Researcher: The target is D,D-heptose 1,7-bisphosphate phosphatase from Actinomycetes.

Target sequence: MPHDERPAAILFDRDGTLVKDVPYNRRPELVEPVAGAREVLDRLRRAGVRVGVVTNQSGVARGLIGAEELAAVNARVEELLGPFDAWAVCPHDDADGCGCRKPAPGLVLRAAEELGADPRDCVVIGDIGRDVEAARAAGARGILVPTEVTLPEEVAAAPEVAPDLAAAVALALGSAVPVPARGAAS

Starting binder: MSKKLKKRVKEFKDDYRELIKKEGVTDYKEIEKKLREYAKGKVTEKEFEEIFLEFKRARRREYR

Predicted complex (target, then binder):
């Protein structure tokens, strides 16, 4: 049986990666998936790759987003793009000094633990430098998918860069096209 | 980015925070529209686009 060389899990940033970035979003009706996100996630699920979300939500600490509003927004993301195998959400601001707010590794470590995966077998995909920095800090692989808010120095510093989500997933899987996970089933 | 543009980005960031607090507006497109109205007659359209991009980049550190 061929050994499964794909990652145990792919962990996605929410804003700017899975869905359009809406600053401090507290309205589930404003959730808009990035083009192709549903297709890519469904292909990963068919391939047996676990998928999770790792997201900073400092609007909670800042009093701009209530806990129930955040839950409603995340439930809408789950409805449009789920099911996700793990959700790791940091509600803190920089001043809180937590271990979870990216670029700290805590969200990646927590998501990996929920999945029963070694962080070294996980890939983190996001659109800003702190996403790939959190991956590095956790011992995971990081792939950057730049958006308009990505800085040029973040692109230059990223260990891997892809032009879009589909390409990032192909890089994570070691192929140009997602491949089903059923290796020896034939 | 010039010193002048950096100062304008900071001012727009502060206006955005005031809009969120006072109006309760969290719709990115609605905030952009209100900031564009505020900027009318003060900057060119090209300048606004540059300011707003830098504003979005600066703000991501707060909400991302």
């Amino acid at each position: 049986m061929p050994h499964d060389e794909r990652p145990a899990a792919i962990l996605f940033d929410r804003d700017g990666t899975l869905v359009k970035d809406v600053p401090y979003n507290r309205r589930p009706e404003l959730v808009e998936p990035v083009a192709g996100a549903r297709e890519v996630l469904d292909r990963l699920r068919r391939a047996g790759v676990r998928v999770g979300v790792v997201t900073n939500q400092s609007g909670v600490a800042r009093g701009l987003i209530g806990a129930e509003e955040l839950a409603a927004v995340n439930a809408r993301v789950e409805e449009l793009l789920g099911p996700f195998d793990a959700w790791a959400v940091c509600p803190h601001d920089d001043a809180d000094g937590c271990g979870c707010r990216k670029p700290a590794p805590g969200l990646v470590l927590r998501a990996a633990e929920e999945l029963g995966a070694d962080p070294r077998d996980c890939v983190v995909i996001g659109d800003i430098g702190r996403d790939v920095e959190a991956a590095r800090a956790a011992g995971a692989r990081g792939i950057l998918v730049p958006t308009e808010v990505t800085l040029p120095e973040e692109v230059a510093a990223a260990p891997e860069v892809a032009p879009d989500l589909a390409a990032a997933v192909a890089l994570a899987l070691g192929s140009a096209v997602p491949v089903p996970a059923r290796g020896a089933a034939s | 980015m010039s010193k002048k543009l950096k100062k304008r980005v900071k001012e727009f960031k502060d206006d955005y925070r005031e809009l969120i607090k006072k109006e309760g507006v969290t719709d990115y497109k609605e905030i952009e529209k209100k900031l564009r109205e505020y900027a009318k007659g003060k900057v060119t359209e090209k300048e606004f686009e540059e300011i707003f991009l830098e504003f979005k980049r600066a703000r991501r550190r707060e909400y991302r």

All structures and binding effects here are computed estimates, untested by experiment.

Before I order p.Tyr28Ala with p.Arg57His, in binder helices 2 and 3, do they hurt binding?

Modeller: Yes, predicted binding suffers. Tyr28 rested against target Val22 and Pro23, and Arg57 against target Val149 and Leu151 while hydrogen-bonding to Glu148's backbone. The variant has no reliable placement; either shorter side chain could be responsible.

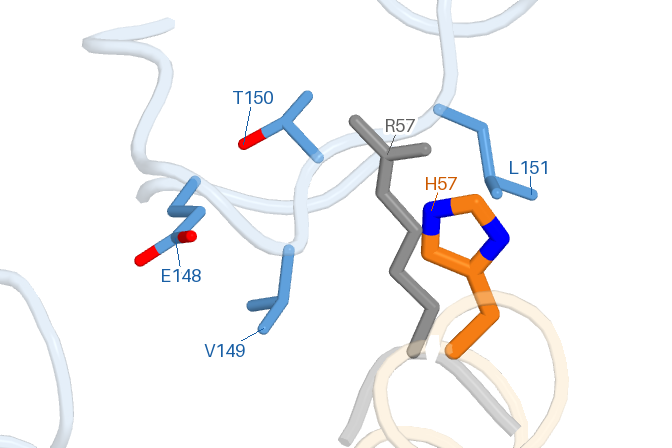
Binder p.Arg57His near target Glu148, Val149 and Leu151, with the old side chain gray, the new orange and target residues blue. Only one of the repeated predictions is pictured each time, with dashes for its possible hydrogen bonds; the text goes by what most predictions agree on, which may be fewer bonds.

Researcher: Do p.Lys29Trp in helix 2 and p.Tyr63Trp in helix 3 push affinity up or down?

Modeller: Neither direction, by prediction. Trp29 removes a charge near target Lys20 but finds no lasting contact. Trp63 largely imitates tyrosine, hydrogen-bonding to target Asp21 and covering Pro23 and Tyr24.

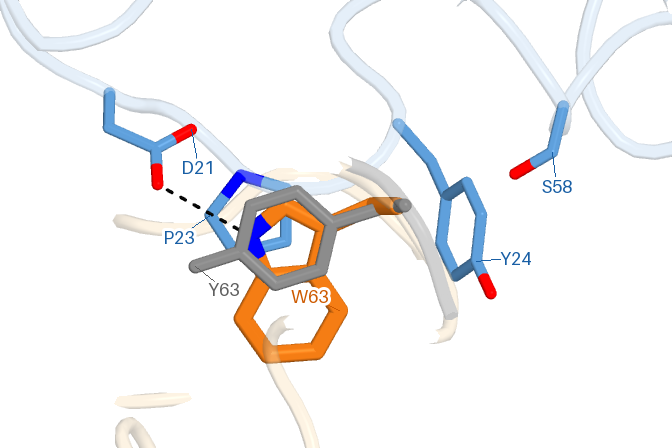
Binder p.Tyr63Trp near target Asp21, Pro23 and Tyr24.

Researcher: Is the loop change p.Thr26Ser, with p.Arg60Lys in helix 3, affinity-enhancing or affinity-reducing?

Modeller: Expected to be neither. Ser26 still only grazes the target. Position 60 trades a salt bridge with target Glu154 for ones with Asp21 and Asp127, while binder Arg64 loses its own to Asp21, perhaps an even exchange.

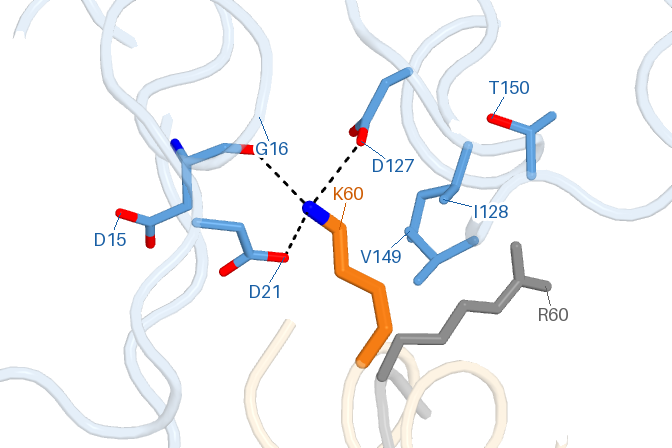
Binder p.Arg60Lys near target Asp15, Asp21 and Asp127.

Researcher: Do p.Lys56Asn and p.Tyr63Lys, both in helix 3, reduce affinity?

Modeller: Yes, modelled affinity falls. They remove a salt bridge to target Glu148 and a ring lying against target Asp21, Pro23 and Tyr24. No dependable complex emerges, and the two effects cannot be separated.

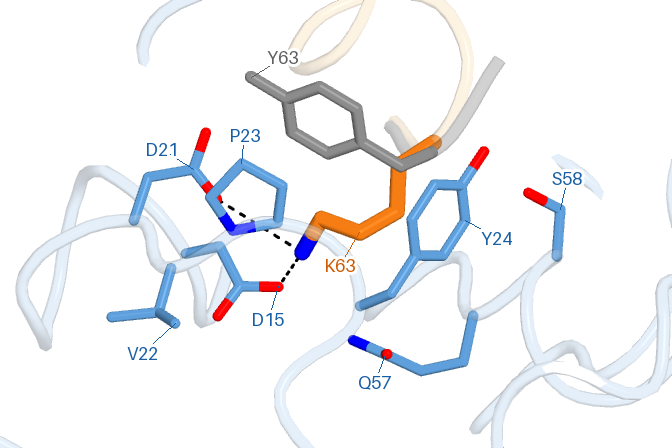
Binder p.Tyr63Lys near target Asp21, Pro23 and Tyr24.

Researcher: What's the binding outcome of p.Ile20Tyr in helix 1?

Modeller: No meaningful predicted shift. Isoleucine only brushed target Tyr24; tyrosine lies against Tyr24, Arg26 and Leu64, hydrogen-bonding to Arg26 and Leu64's backbone. Those added contacts leave the flat result unexplained.

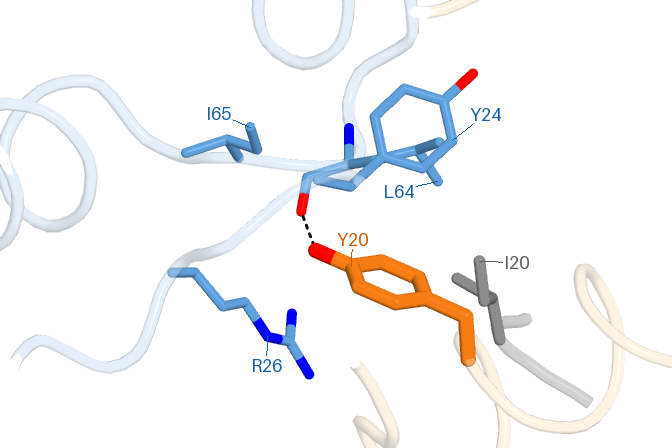
Binder p.Ile20Tyr near target Tyr24, Arg26 and Leu64.

Researcher: Would p.Tyr16Met, also in helix 1, hurt binding?

Modeller: No, it's predicted to be essentially neutral. Tyr16 only skimmed target Pro23 and Tyr24, so although methionine makes no persistent contact, there is probably little to lose.

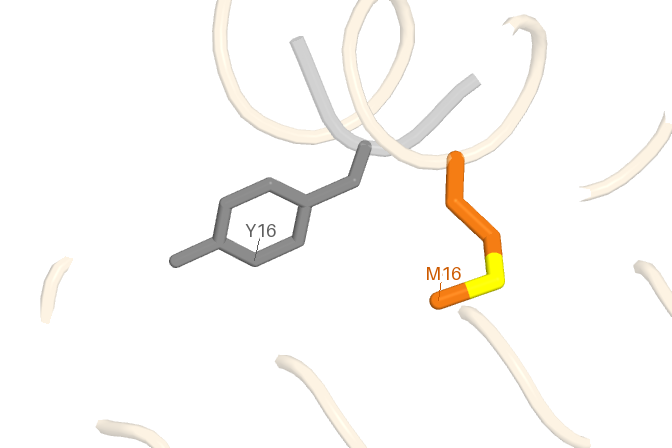
Binder p.Tyr16Met, with the old binder laid onto the new pose.

Researcher: Does p.Arg64His, at the C-terminus, move affinity up or down?

Modeller: Neither, the predictions suggest. Arg64's salt bridges to target Asp13, Asp21 and Asp127 disappear. However, binder Arg60 leaves target Glu154 for Asp13 and Asp127, which may compensate.

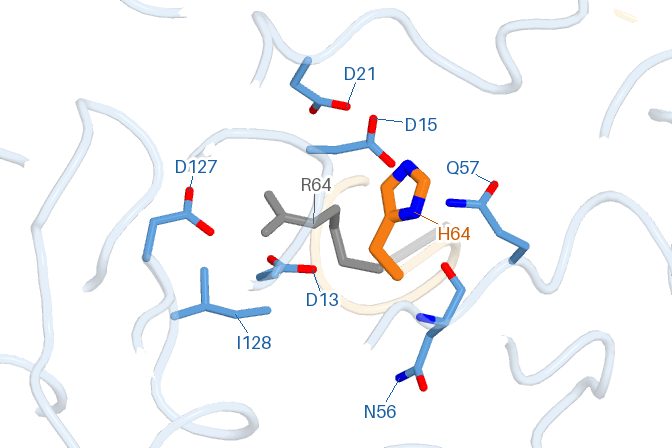
Binder p.Arg64His near target Asp13, Asp21 and Asp127.

Researcher: Should p.Thr26Tyr with p.Tyr63Met enhance or reduce affinity?

Modeller: Neither is expected. Tyr26 gains packing against target Tyr24 and Arg26, while Met63 keeps Tyr24 but loses target Asp21 and Pro23. Gains and losses may cancel. The starting binder remains the current lead.

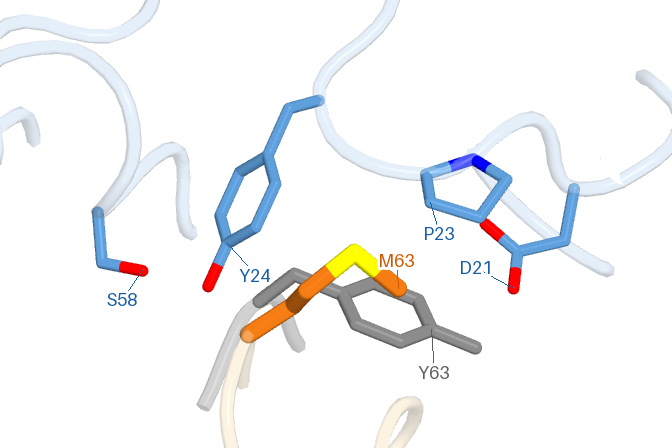
Binder p.Tyr63Met near target Asp21, Pro23 and Tyr24.

Researcher: Does p.Arg64Gly reduce affinity?

Modeller: No, it raises predicted affinity, and this variant becomes the current lead. Glycine gives up the salt bridges but keeps the backbone hydrogen bond to target Asn56. Binder Arg60 turns to target Asp13 and Asp15's backbone, and binder Ile20 meets target Leu64. Histidine allowed a similar Arg60 shift without benefit, so glycine's smallness or flexibility may matter.

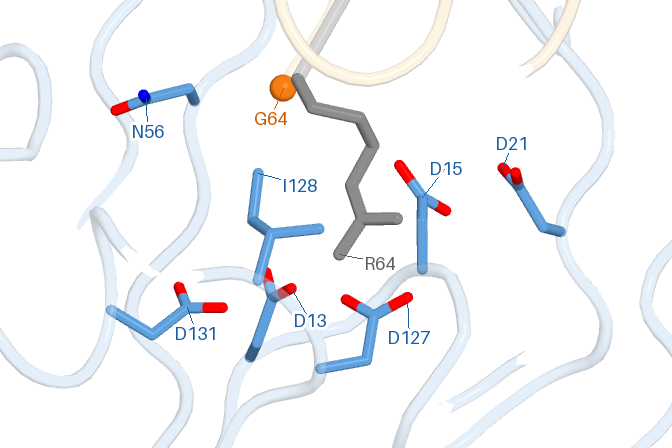
Binder p.Arg64Gly near target Asp13, Asn56 and Asp127.

Researcher: What comes of p.Ile20Lys with the loop change p.Asp27Val?

Modeller: No meaningful shift in computed binding. Lys20 loses isoleucine's packing against target Tyr24 and Leu64, and position 27 contributes little contact either way. New salt bridges, binder Arg8 to target Glu148 and binder Glu18 to target Arg27, may compensate.

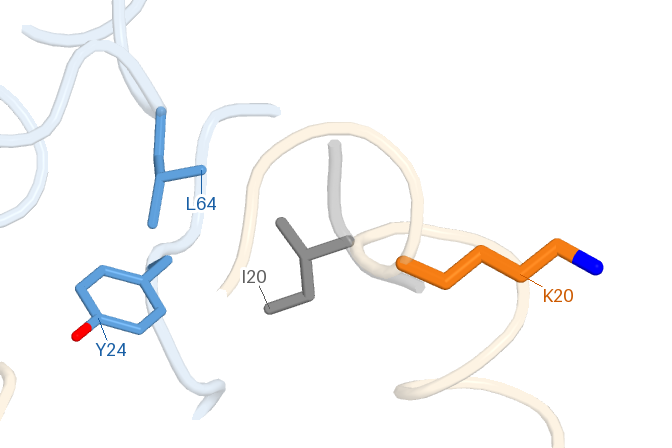
Binder p.Ile20Lys near target Tyr24 and Leu64.

Researcher: Before I order p.Lys21Tyr in helix 1 with p.Arg57Asp, do they hurt binding?

Modeller: Yes, predicted binding suffers greatly. Lys21 touched target Leu64, and Arg57 target Val149 and Leu151; now no trustworthy arrangement appears. A short, negative aspartate plausibly suits that hydrophobic patch beside target Glu148 poorly, though Tyr21 may contribute.

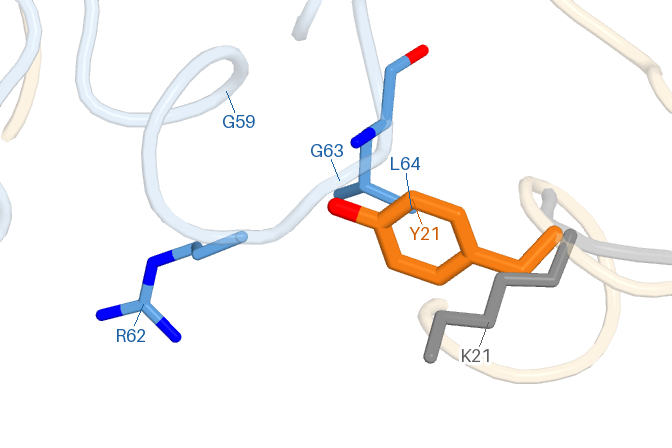
Binder p.Lys21Tyr near target Arg62 and Leu64, with the variant laid onto the earlier pose.

Researcher: Your opinion on p.Arg61Ile in helix 3 with p.Gly64Leu: affinity up or down?

Modeller: Sharply down, as modelled. Arg61 paired with target Glu154 and lay along Ile128, Arg130 and Leu151. Isoleucine cannot make that salt bridge, and Leu64 may crowd the acidic pocket. With the variant's placement uncertain, either could be responsible.

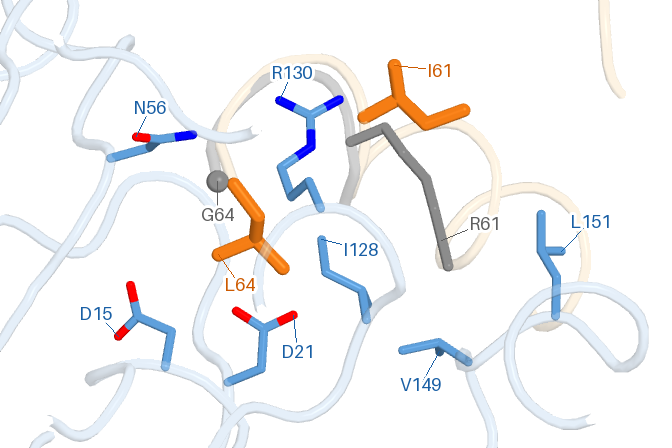
Binder p.Arg61Ile and p.Gly64Leu near target Asn56, Ile128 and Arg130.

Researcher: Is p.Ile20Tyr with p.Tyr63Asp enhancing or reducing?

Modeller: Expected to be enhancing, and both join the current lead. Tyr20 adds hydrogen bonds to the backbones of target Tyr24 and Leu64. Asp63 exchanges the ring's contacts for target Asn56 and Gln57, and hydrogen-bonds to Ser58, a suitable donor for a carboxylate. Tyr20 alone was neutral in the starting binder, so context may matter.

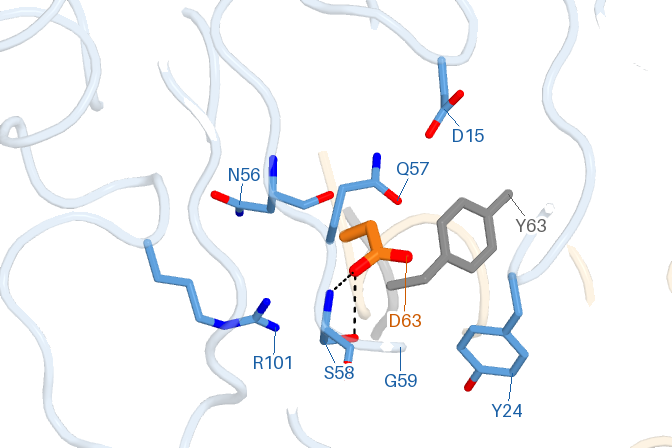
Binder p.Tyr63Asp near target Asn56, Gln57 and Ser58.

Researcher: Do p.Arg59Met and p.Arg60Lys, in helix 3, lower affinity?

Modeller: No, computed affinity rises, and both enter the current lead. Met59 swaps a salt bridge with target Asp21 for packing against Tyr24, whose ring suits a flexible nonpolar neighbour. Lys60 retains arginine's bridges to target Asp13 and Asp127. Neither change can take sole credit.

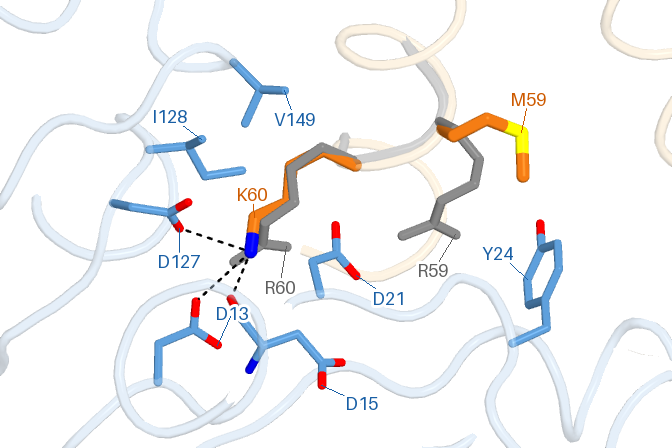
Binder p.Arg59Met and p.Arg60Lys near target Asp13, Tyr24 and Asp127.

Researcher: What's the outcome of the reversal p.Asp63Tyr?

Modeller: No meaningful predicted shift, so Asp63 stays. Tyrosine regains target Asp21, Pro23 and Tyr24, and now holds Ser58 through the binder's backbone alone. The two arrangements seem comparable, suggesting aspartate was not essential to the earlier gain.

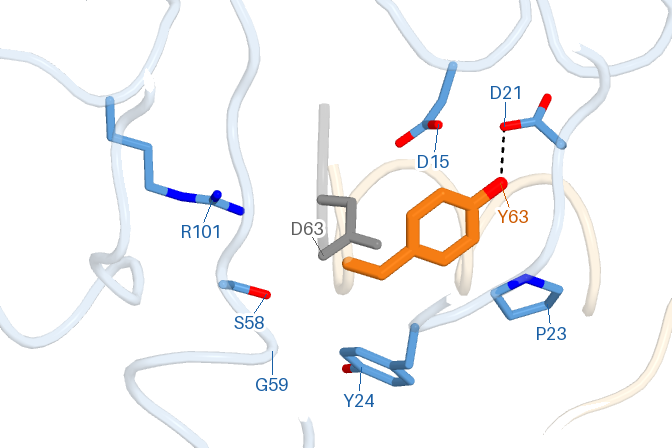
Binder p.Asp63Tyr near target Asp21, Tyr24 and Ser58.

Researcher: Would p.Arg57Ala hurt binding?

Modeller: Yes, modelled binding suffers. Alanine still touches target Val149 but cannot reach Leu151. This isolated change suggests arginine's length matters, consistent with the histidine and aspartate variants.

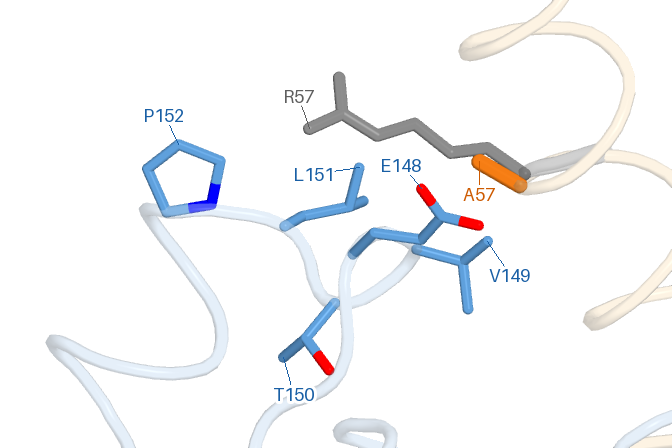
Binder p.Arg57Ala near target Val149 and Leu151.

Researcher: Does the loop change p.Thr26Lys push affinity up or down?

Modeller: Up, by prediction, making this the current lead. Like threonine, Lys26 scarcely meets the target, so its own contacts don't explain the gain. The loop may settle differently: binder Val25 now rests on target Arg26 and Leu30, and binder Tyr28 on target Asp21.

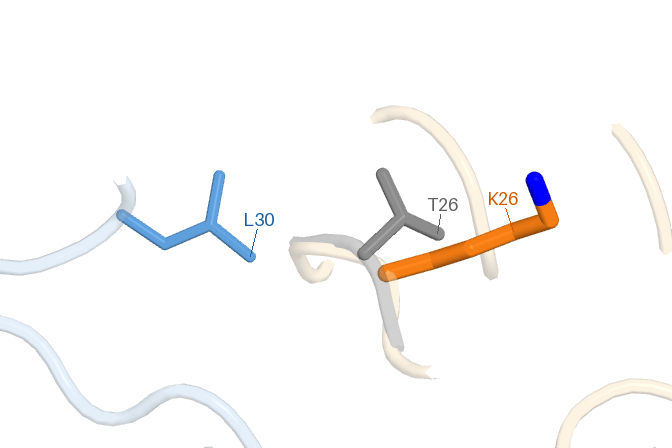
Binder p.Thr26Lys near target Leu30.

Researcher: Which design is best overall?

Modeller: That variant, predicted to bind far better than the start. It carries p.Ile20Tyr, p.Thr26Lys, p.Arg59Met, p.Arg60Lys, p.Tyr63Asp and p.Arg64Gly.

Final sequence: MSKKLKKRVKEFKDDYRELYKKEGVKDYKEIEKKLREYAKGKVTEKEFEEIFLEFKRAMKREDG

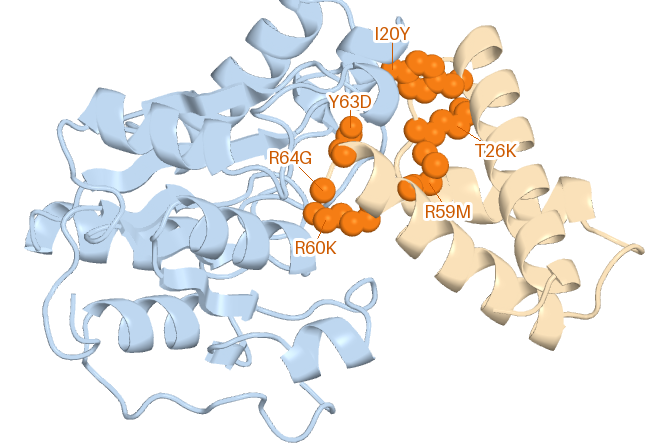
The final complex, with the target pale blue, the binder pale orange and side chains differing from the start as orange spheres.

Researcher: What does this target want from a binder?

Modeller: The predictions favor an interface carried by helix 3. Lysine or arginine at binder position 60 pairs with target Asp13 and Asp127, with glycine preferred at 64. Arginines at 57 and 61 lay long side chains along the target's Val149 and Leu151 stretch, with Arg61 also reaching Glu154. Binder position 63 accepts either an aromatic ring or aspartate.

Around target Pro23 and Tyr24, the favored design offers tyrosines at 20 and 28 and methionine at 59, though their individual benefits are unproven. Binder Lys26 seems to help indirectly.

The predictions argue against shortening Arg57. Less certainly, because the changes came in pairs, they disfavor binder Tyr21, Ala28, Asn56, Ile61, Lys63 and Leu64.